Interface mutations in a nanobody designed against a DUF6455 domain-containing protein

The target was a DUF6455 domain-containing protein from Rhodobacterales, possibly a single domain of it: MTHMTLPRPGEACLMHGMAERIGADVERAALQGEISDGERADMVARCAQCTCHDACILWMLEHQGPQEAPPAYCLNTQELLYLRAVQRDLRAE

The starting binder was a 121-residue nanobody: QVQLQESGGGLVQAGGSLRLSCTYSGQTSSYLRVGWFRQAPGKERETVATIYLRGGRTQYADAVKGRFTISRDNAKDTVYLEMNSLKPEDTAVYYCASEYVTTSEDEYDNWGQGTQVTVSS

Predicted complex (target, then binder):
Amino acid sequence: MTHMTLPRPGEACLMHGMAERIGADVERAALQGEISDGERADMVARCAQCTCHDACILWMLEHQGPQEAPPAYCLNTQELLYLRAVQRDLRAE
Amino acid sequence: QVQLQESGGGLVQAGGSLRLSCTYSGQTSSYLRVGWFRQAPGKERETVATIYLRGGRTQYADAVKGRFTISRDNAKDTVYLEMNSLKPEDTAVYYCASEYVTTSEDEYDNWGQGTQVTVSS
Repeated sequence: MTHMTLPRPGEACLMHGMAERIGADVERAALQGEISDGERADMVARCAQCTCHDACILWMLEHQGPQEAPPAYCLNTQELLYLRAVQRDLRAE
Repeated sequence: QVQLQESGGGLVQAGGSLRLSCTYSGQTSSYLRVGWFRQAPGKERETVATIYLRGGRTQYADAVKGRFTISRDNAKDTVYLEMNSLKPEDTAVYYCASEYVTTSEDEYDNWGQGTQVTVSS
């Protein structure tokens, strides 16, 4: 059988992949002052502390288009939904 | 649930200024969006201004831009509406309301009791 090595997740890569599925743009939010650099770093740290990386990766492979919410275990759920709401308002202006 | 209480309403002459306060309590969160709304007799309630408590981003109705300023003081759990250059058409009951932006959209689900603002000629 082929030897398969799953890519090791970077905490920022998982965070940005989840943000994309939710419709939030964390980098843009930071540039626009909607979150601080410290708050952005906290989101990455939550992914580093997360114990569900394999489930997160699988979920993102199974959900390619926009999603209403992250999976229940995601430690960044509230922050991502908040950023999406703010960014939707900014686009509607 | 979030409880909201308005204060600062009253009678003021046209061209005058007034500051409304909205104090919020209960199950509060930095993920709240707070808004000021107004309703004149016989008219539909309308949005005046809103603010996201976390980032402070504001939105204003066209009728009040340049005259009204919404702000927050998170240390005091209070949102303000500073009203300048008041006109008789600003006469209404002003309501403070909140929503969690991370749940149902377009639904302010907690409302204050309202405070009367009357602008005389």

The site was a largely helical surface where target Tyr82, Leu81, Val86 and Leu90 offered nonpolar contact among the acidic Glu34, Glu39, Glu79 and Asp89. From the binder's first complementarity-determining region (CDR1), Tyr31 lay against target Gln78, Glu79 and Tyr82, and Arg33 paired with target Asp89. CDR2 placed Tyr52 along the same helix and paired Arg54 and Arg57 with the target's glutamates, while CDR3 contributed Val101 and Thr102. Numbering is sequential along each chain and follows no antibody scheme.

All structures and binding outcomes were predicted, not measured. Each trial mutated the reference, meaning the best binder so far, and was compared with it. Mutations were carried forward only where stated.

(1) The predicted change in binding for p.Arg54His with p.Thr102Leu was negligible. In CDR2, Arg54 had formed salt bridges with target Glu39 and Glu79; histidine hydrogen-bonded to the latter and still rested on target Tyr82. In CDR3, leucine gave up threonine's hydrogen bond to target Gln78 but kept its packing. These polar contacts therefore appeared dispensable, although the mutations could have offset each other.

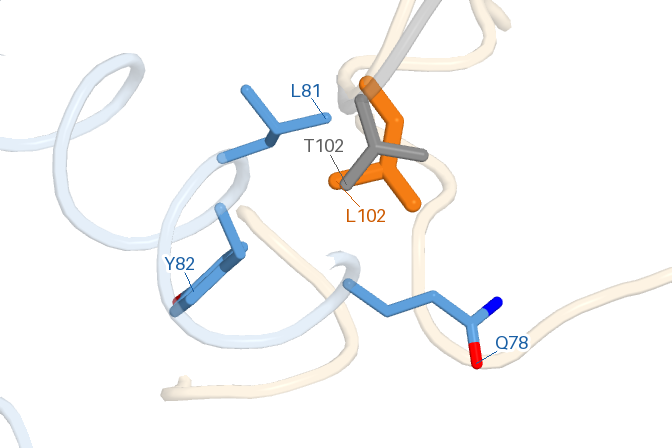
Binder p.Thr102Leu is shown with the old side chain in gray, the new one in orange, and target Gln78, Leu81 and Tyr82 in blue. Dashes in these pictures mark polar contacts in a single prediction; a bond that most other predictions lack is treated as absent in the text.

(2) Introduced into the reference, p.Tyr31Gln and p.Tyr52Lys produced a large loss in predicted binding. Both rings had lain against target Tyr82, with binder Tyr31 hydrogen-bonded to target Glu79 and binder Tyr52 to target Asp89. The variant could not be placed reliably on the target. Flexible polar side chains plausibly replaced the broad aromatic surfaces poorly, but the separate effects were unknown.

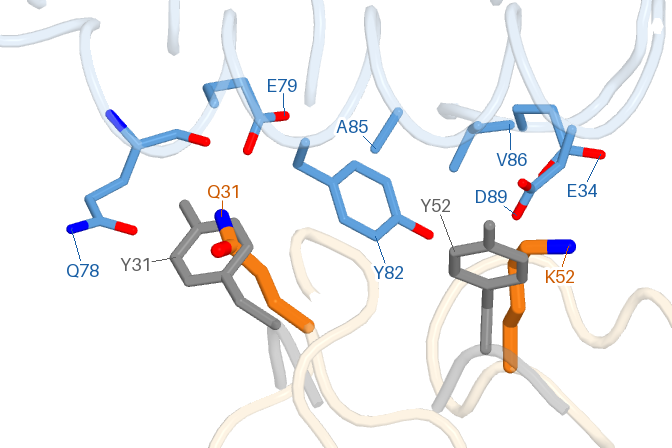
Binder p.Tyr31Gln and p.Tyr52Lys are shown with target Gln78, Glu79, Tyr82 and Asp89.

(3) Together, p.Ser30Asn and p.Arg54Leu yielded a binder predicted to grip the target about as firmly as the reference. CDR1 position 30 only grazed target Tyr82 with either side chain. Binder Leu54 lacked arginine's salt bridges but stayed against that tyrosine and added a backbone hydrogen bond to it, again suggesting that a charge at 54 was optional.

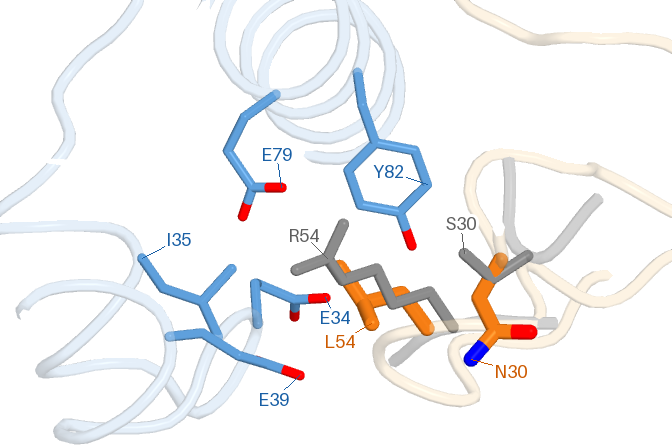
Binder p.Arg54Leu and p.Ser30Asn are shown with target Glu39, Glu79 and Tyr82.

(4) Essentially unaltered binding was computed for p.Tyr52Phe with p.Glu105Pro. Without the hydroxyl, binder Phe52 lost the hydrogen bond to target Asp89 but packed against target Ala85, Val86 and Asp89. In CDR3, Pro105 brushed target Arg88, where glutamate had made no lasting contact. The ring at 52 thus seemed more important than its hydroxyl.

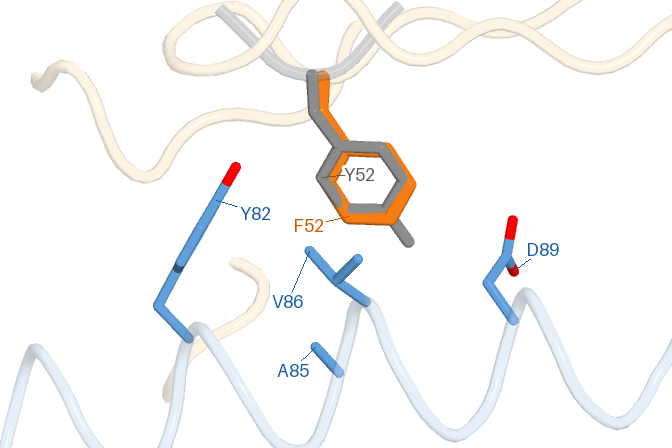
Binder p.Tyr52Phe is shown with target Tyr82, Ala85, Val86 and Asp89.

(5) For p.Arg33Gly with p.Tyr52Arg, the predicted change in binding was a large decrease. Both original residues had engaged target Asp89, the arginine through a salt bridge and the tyrosine through packing and a hydrogen bond. No dependable bound arrangement emerged, so a positive charge at binder position 52 apparently could not stand in for that pair.

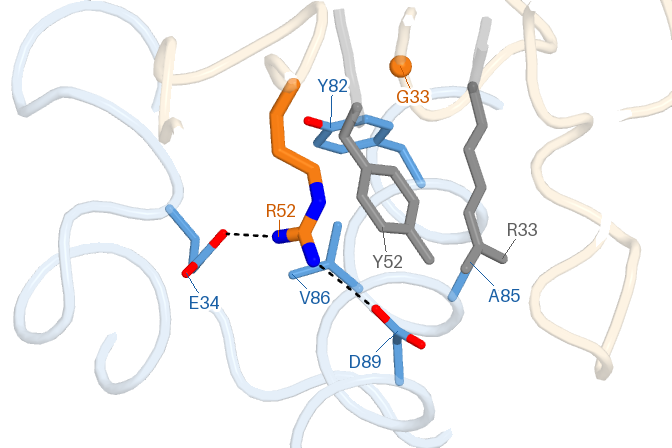
Binder p.Tyr52Arg and p.Arg33Gly are shown with target Tyr82, Val86 and Asp89.

(6) Introducing p.Tyr31Met and p.Arg54His produced a large loss in modelled binding. The variant's placement was uncertain, leaving its contacts unknown. Since binder His54 had been tolerated in trial 1, albeit with a different partner, the likelier cause was the loss of binder Tyr31, whose flat ring and hydrogen bond to target Glu79 methionine could not reproduce.

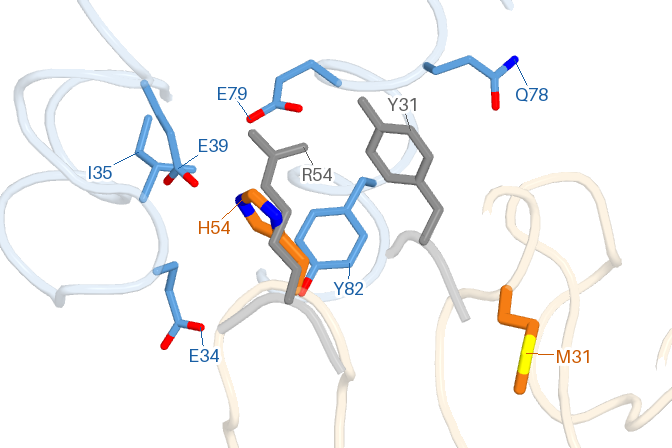
Binder p.Arg54His and p.Tyr31Met are overlaid on the reference pose with target Glu39, Gln78, Glu79 and Tyr82.

(7) Combining p.Tyr31Arg with p.Arg54His yielded a binder expected to grip less firmly than the reference. Arginine at binder position 31 might in principle have paired with target Glu79, but no trustworthy pose supported this. The contacts therefore did not explain why the loss was milder than with methionine.

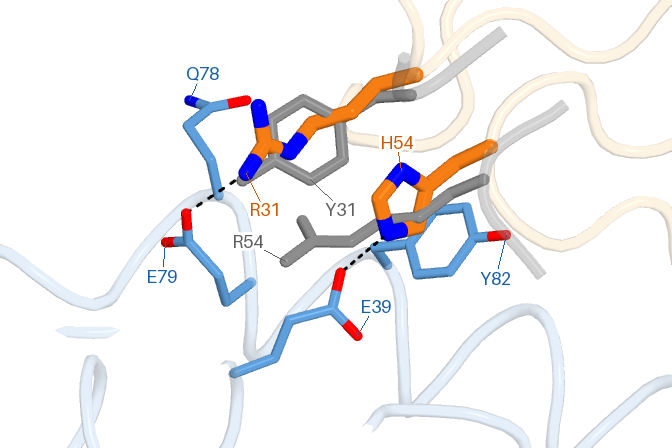
Binder p.Tyr31Arg and p.Arg54His are shown with target Glu39, Gln78, Glu79 and Tyr82.

(8) Weaker binding was computed for p.Tyr31Phe with p.Arg54Tyr. The ring at binder position 31 survived, but its hydroxyl and the charge at 54, both previously directed at target Glu79, were removed together. That glutamate may have been left poorly partnered, although the complex was too uncertain to confirm it.

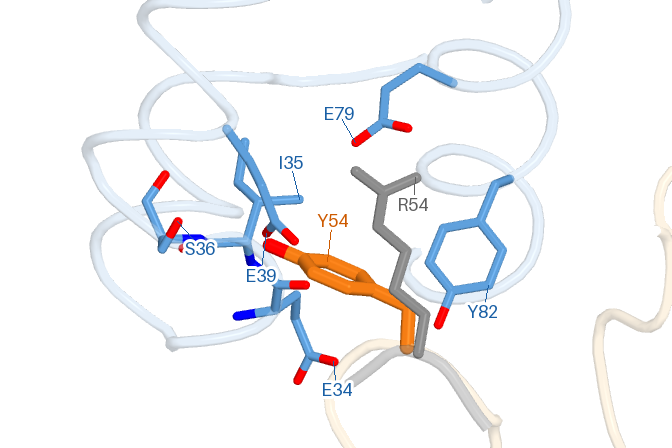
Binder p.Arg54Tyr is overlaid on the reference pose with target Glu39, Glu79 and Tyr82.

(9) No appreciable change in binding was predicted for p.Arg57Trp with p.Thr102Phe. In CDR2, tryptophan exchanged a salt bridge to target Glu34 and contact with Leu90 for packing against target Glu34 and Val86. Binder Phe102 touched only target Gln78, without threonine's hydrogen bond. Here the larger rings seemed to redistribute contacts without improving the fit.

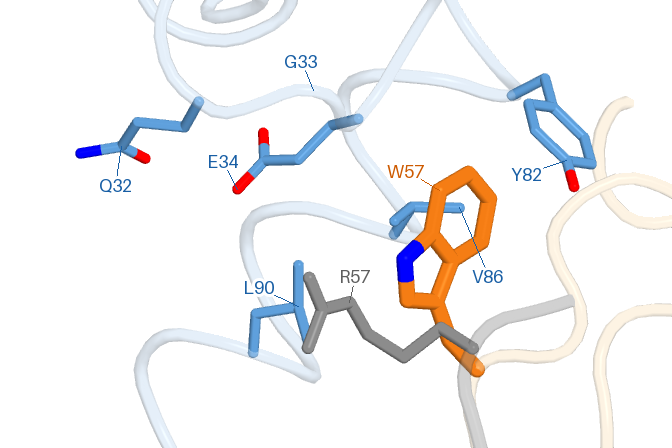
Binder p.Arg57Trp is shown with target Glu34, Val86 and Leu90.

(10) Placed in the reference, p.Arg33Pro and p.Tyr52Asn produced a large predicted loss in binding. As in trial 5, the salt bridge and ring facing target Asp89 were both removed, and the binder found no well-defined position. Proline may also have distorted the CDR1 backbone.

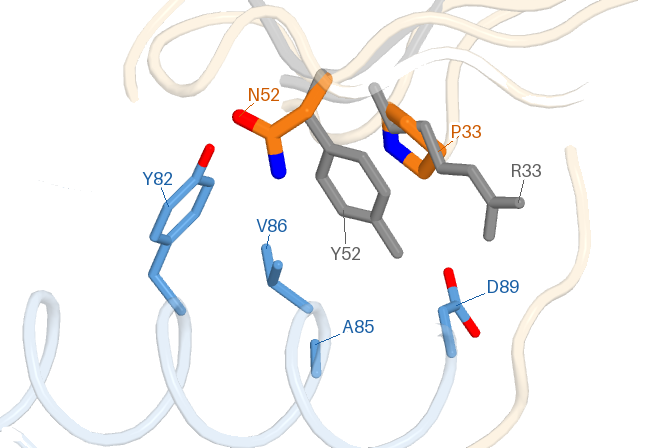
Binder p.Tyr52Asn and p.Arg33Pro are overlaid on the reference pose with target Tyr82, Ala85, Val86 and Asp89.

(11) The pair p.Gly55Arg and p.Glu105Pro yielded a binder predicted to grip more firmly, which became the reference. CDR2 Gly55 had offered only a backbone hydrogen bond to target Tyr82. Arginine formed salt bridges with target Glu39 and Glu79, lay against target Ile35 and Tyr82, and hydrogen-bonded to the backbone of target Glu34, while binder Arg54 relinquished Glu39. Binder Pro105 made no steady contact, so the long cationic side chain entering an acidic patch was the probable cause, though it was not tested alone.

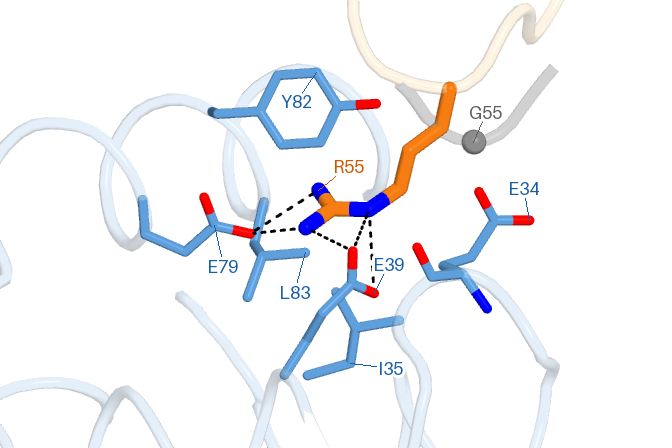
Binder p.Gly55Arg is shown with target Glu34, Ile35, Glu39, Glu79 and Tyr82.

(12) Much weaker binding was computed for p.Arg33Phe with p.Arg57Ile. In the reference, binder Arg33 paired with target Asp89, whereas binder Arg57 merely rested on target Leu90. The variant had no reliable pose. Because position 57 had accepted tryptophan, losing the salt bridge at 33 was the stronger suspect.

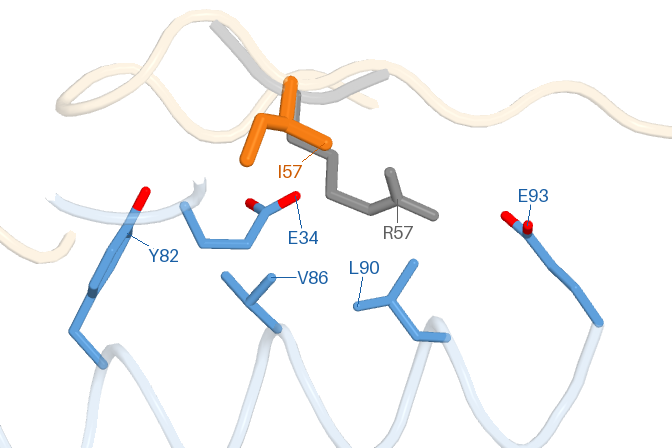
Binder p.Arg57Ile is overlaid on the reference pose with target Glu34, Val86 and Leu90.

(13) The predicted change for p.Tyr52Asp with p.Arg55Ala was a large decrease in binding. Aspartate put a negative charge where the ring had met target Asp89, and alanine could not maintain the bridges to target Glu39 and Glu79. Either might have explained the failure to settle into a defined complex.

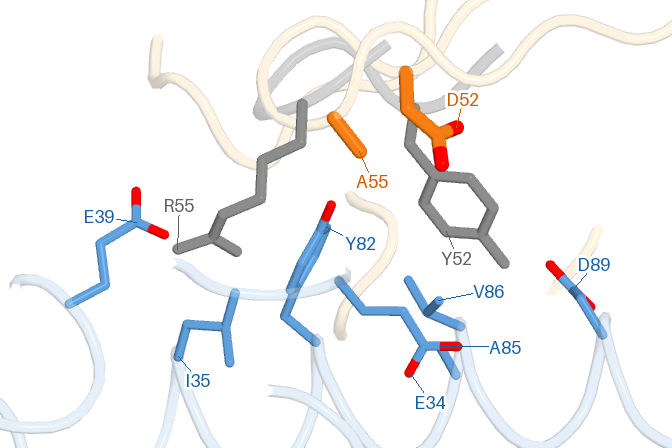
Binder p.Tyr52Asp and p.Arg55Ala are shown with target Glu39, Tyr82, Val86 and Asp89.

(14) Introduced together, p.Arg57Ser and p.Gln59Asn produced a loss in predicted binding. In CDR2, Ser57 hydrogen-bonded to target Glu34 but no longer covered target Leu90. Binder Gln59 had packed against target Asp89 and Glu93 and hydrogen-bonded to the latter; asparagine scarcely reached the aspartate. Binder Arg55 also lost target Glu79 and Tyr82, although binder Arg54 regained target Glu39. The shorter side chains may have loosened this edge of the interface.

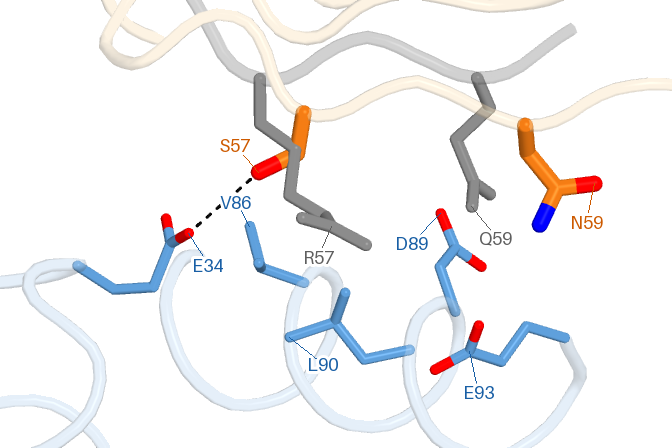
Binder p.Arg57Ser and p.Gln59Asn are shown with target Glu34, Asp89, Leu90 and Glu93.

(15) Together, p.Val101Tyr and p.Asp106Gly yielded a binder predicted to grip far more firmly, and both were carried forward. In CDR3, Val101 had touched only target Tyr82, whereas tyrosine spread across target Gln78, Leu81 and Tyr82. Other contacts were reorganised: binder Tyr31 left the interface, binder Leu32 met target Tyr82, and the binder's Ser29 backbone and Arg54 hydrogen-bonded to target Gln78. The broader ring offered the most direct explanation. Position 106 made no steady contact before or after, but removing its negative charge could also have helped against an acidic site.

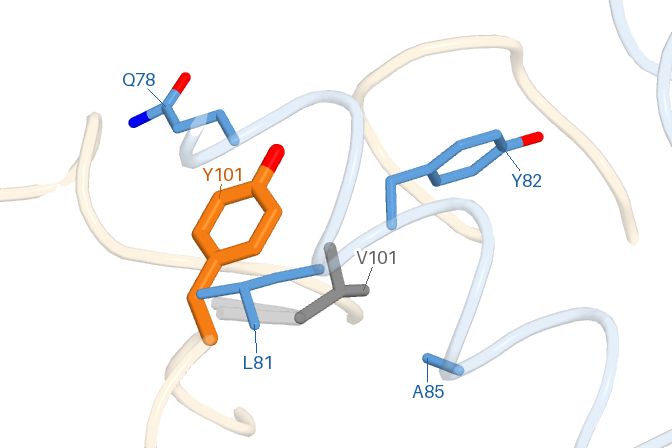
Binder p.Val101Tyr is shown with target Gln78, Leu81, Tyr82 and Ala85.

(16) Far weaker binding was computed for p.Arg55Ser with p.Tyr101Arg. Serine lacked the length and charge to bridge target Glu39 and Glu79, and arginine put a charge in place of the ring covering target Leu81 and Tyr82. Both plausibly contributed, but the pose was too uncertain to reveal new contacts.

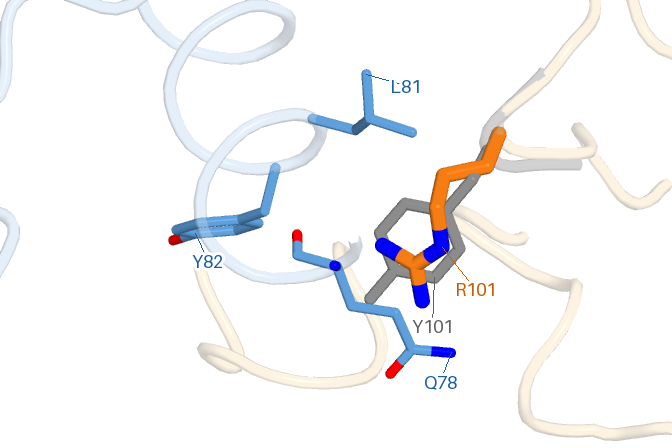
Binder p.Tyr101Arg is overlaid on the reference pose with target Gln78, Leu81 and Tyr82.

(17) For p.Arg33Lys with p.Tyr52Thr, the predicted change was a steep fall in binding. Lysine preserved the salt bridge to target Asp89, but threonine kept none of tyrosine's contacts with target Tyr82, Ala85, Val86 and Asp89. The binder shifted, and its Ser29 and Arg54 lost their hydrogen bonds to target Gln78. This suggested that a charge at 33 was insufficient without the ring at 52.

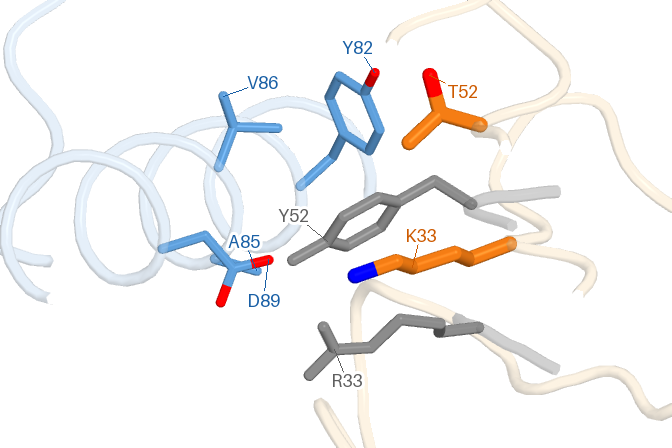
Binder p.Tyr52Thr and p.Arg33Lys are shown with target Tyr82, Ala85, Val86 and Asp89.

(18) Introduced into the reference, p.Arg55Lys and p.Tyr101Asp produced a large loss in modelled binding. No convincing complex was obtained. Lysine retained the charge suited to target Glu39 and Glu79, whereas aspartate removed the ring at binder position 101 and brought negative charge toward an acidic surface. The latter seemed more damaging, although lysine was never shown to be an adequate substitute.

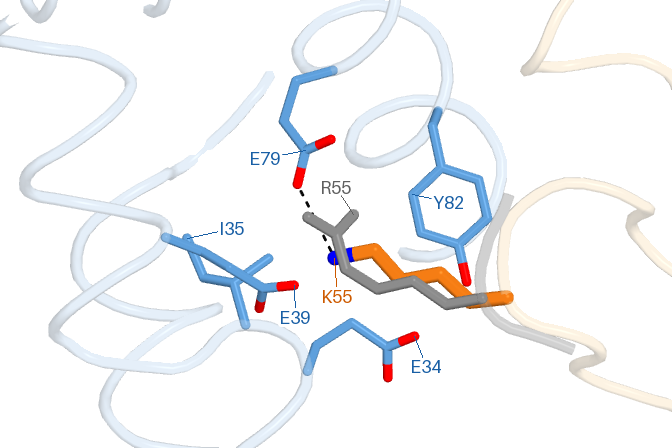
Binder p.Arg55Lys is shown with target Glu39, Glu79 and Tyr82.

(19) Combining p.Tyr31Ile with p.Thr103Gly yielded a binder expected to grip more firmly, which became the reference. Neither CDR1 position 31 nor CDR3 position 103 steadily touched the target before or after, and binder Arg54 lost its hydrogen bond to target Gln78, so the contacts did not explain the gain. Binder Tyr31 had presumably become replaceable when it left the interface in trial 15.

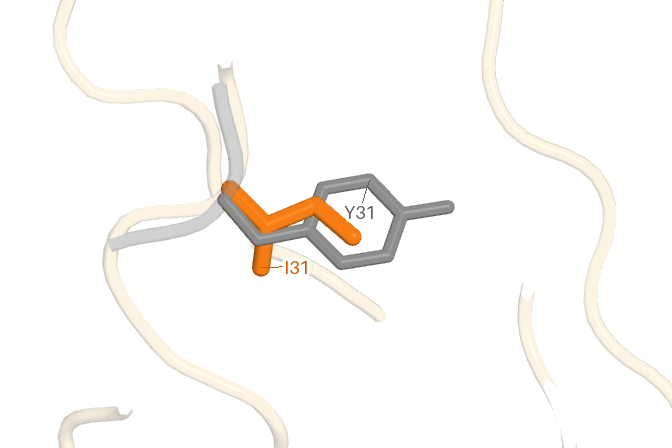
Binder p.Tyr31Ile is shown with no target residue close enough to be drawn.

The best design came from trial 19 and was predicted to bind far better than the starting nanobody. It carried p.Tyr31Ile, p.Gly55Arg, p.Val101Tyr, p.Thr103Gly, p.Glu105Pro and p.Asp106Gly.

Its sequence was: QVQLQESGGGLVQAGGSLRLSCTYSGQTSSILRVGWFRQAPGKERETVATIYLRRGRTQYADAVKGRFTISRDNAKDTVYLEMNSLKPEDTAVYYCASEYYTGSPGEYDNWGQGTQVTVSS

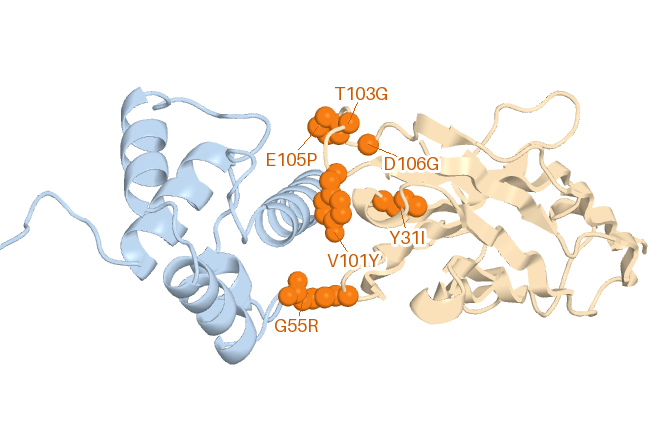
The final complex is shown with the target in pale blue, the binder in pale orange, and side chains differing from the start as orange spheres.

Overall, the predictions favored aromatic packing around target Tyr82, flanked by positive charges facing the target's acids. On the binder, this meant a ring at 52 over target Ala85 and Val86, with phenylalanine tolerated in place of tyrosine, and a tyrosine at 101 across target Gln78, Leu81 and Tyr82. It also meant arginine at 55 for target Glu39 and Glu79, and a cation at 33 for target Asp89. Longer side chains appeared preferable at binder positions 57 and 59, while position 54 accepted histidine or leucine in the starting design. Since mutations came in pairs, these assignments remained inferences.

The predictions disfavored variants with small or charged residues at binder position 52, charged residues at 101, or uncharged residues at 33, as well as those that shortened Arg55. They also disfavored replacing binder Tyr31 while it still touched the target, so a position's current contacts were a better guide than its role in the starting design.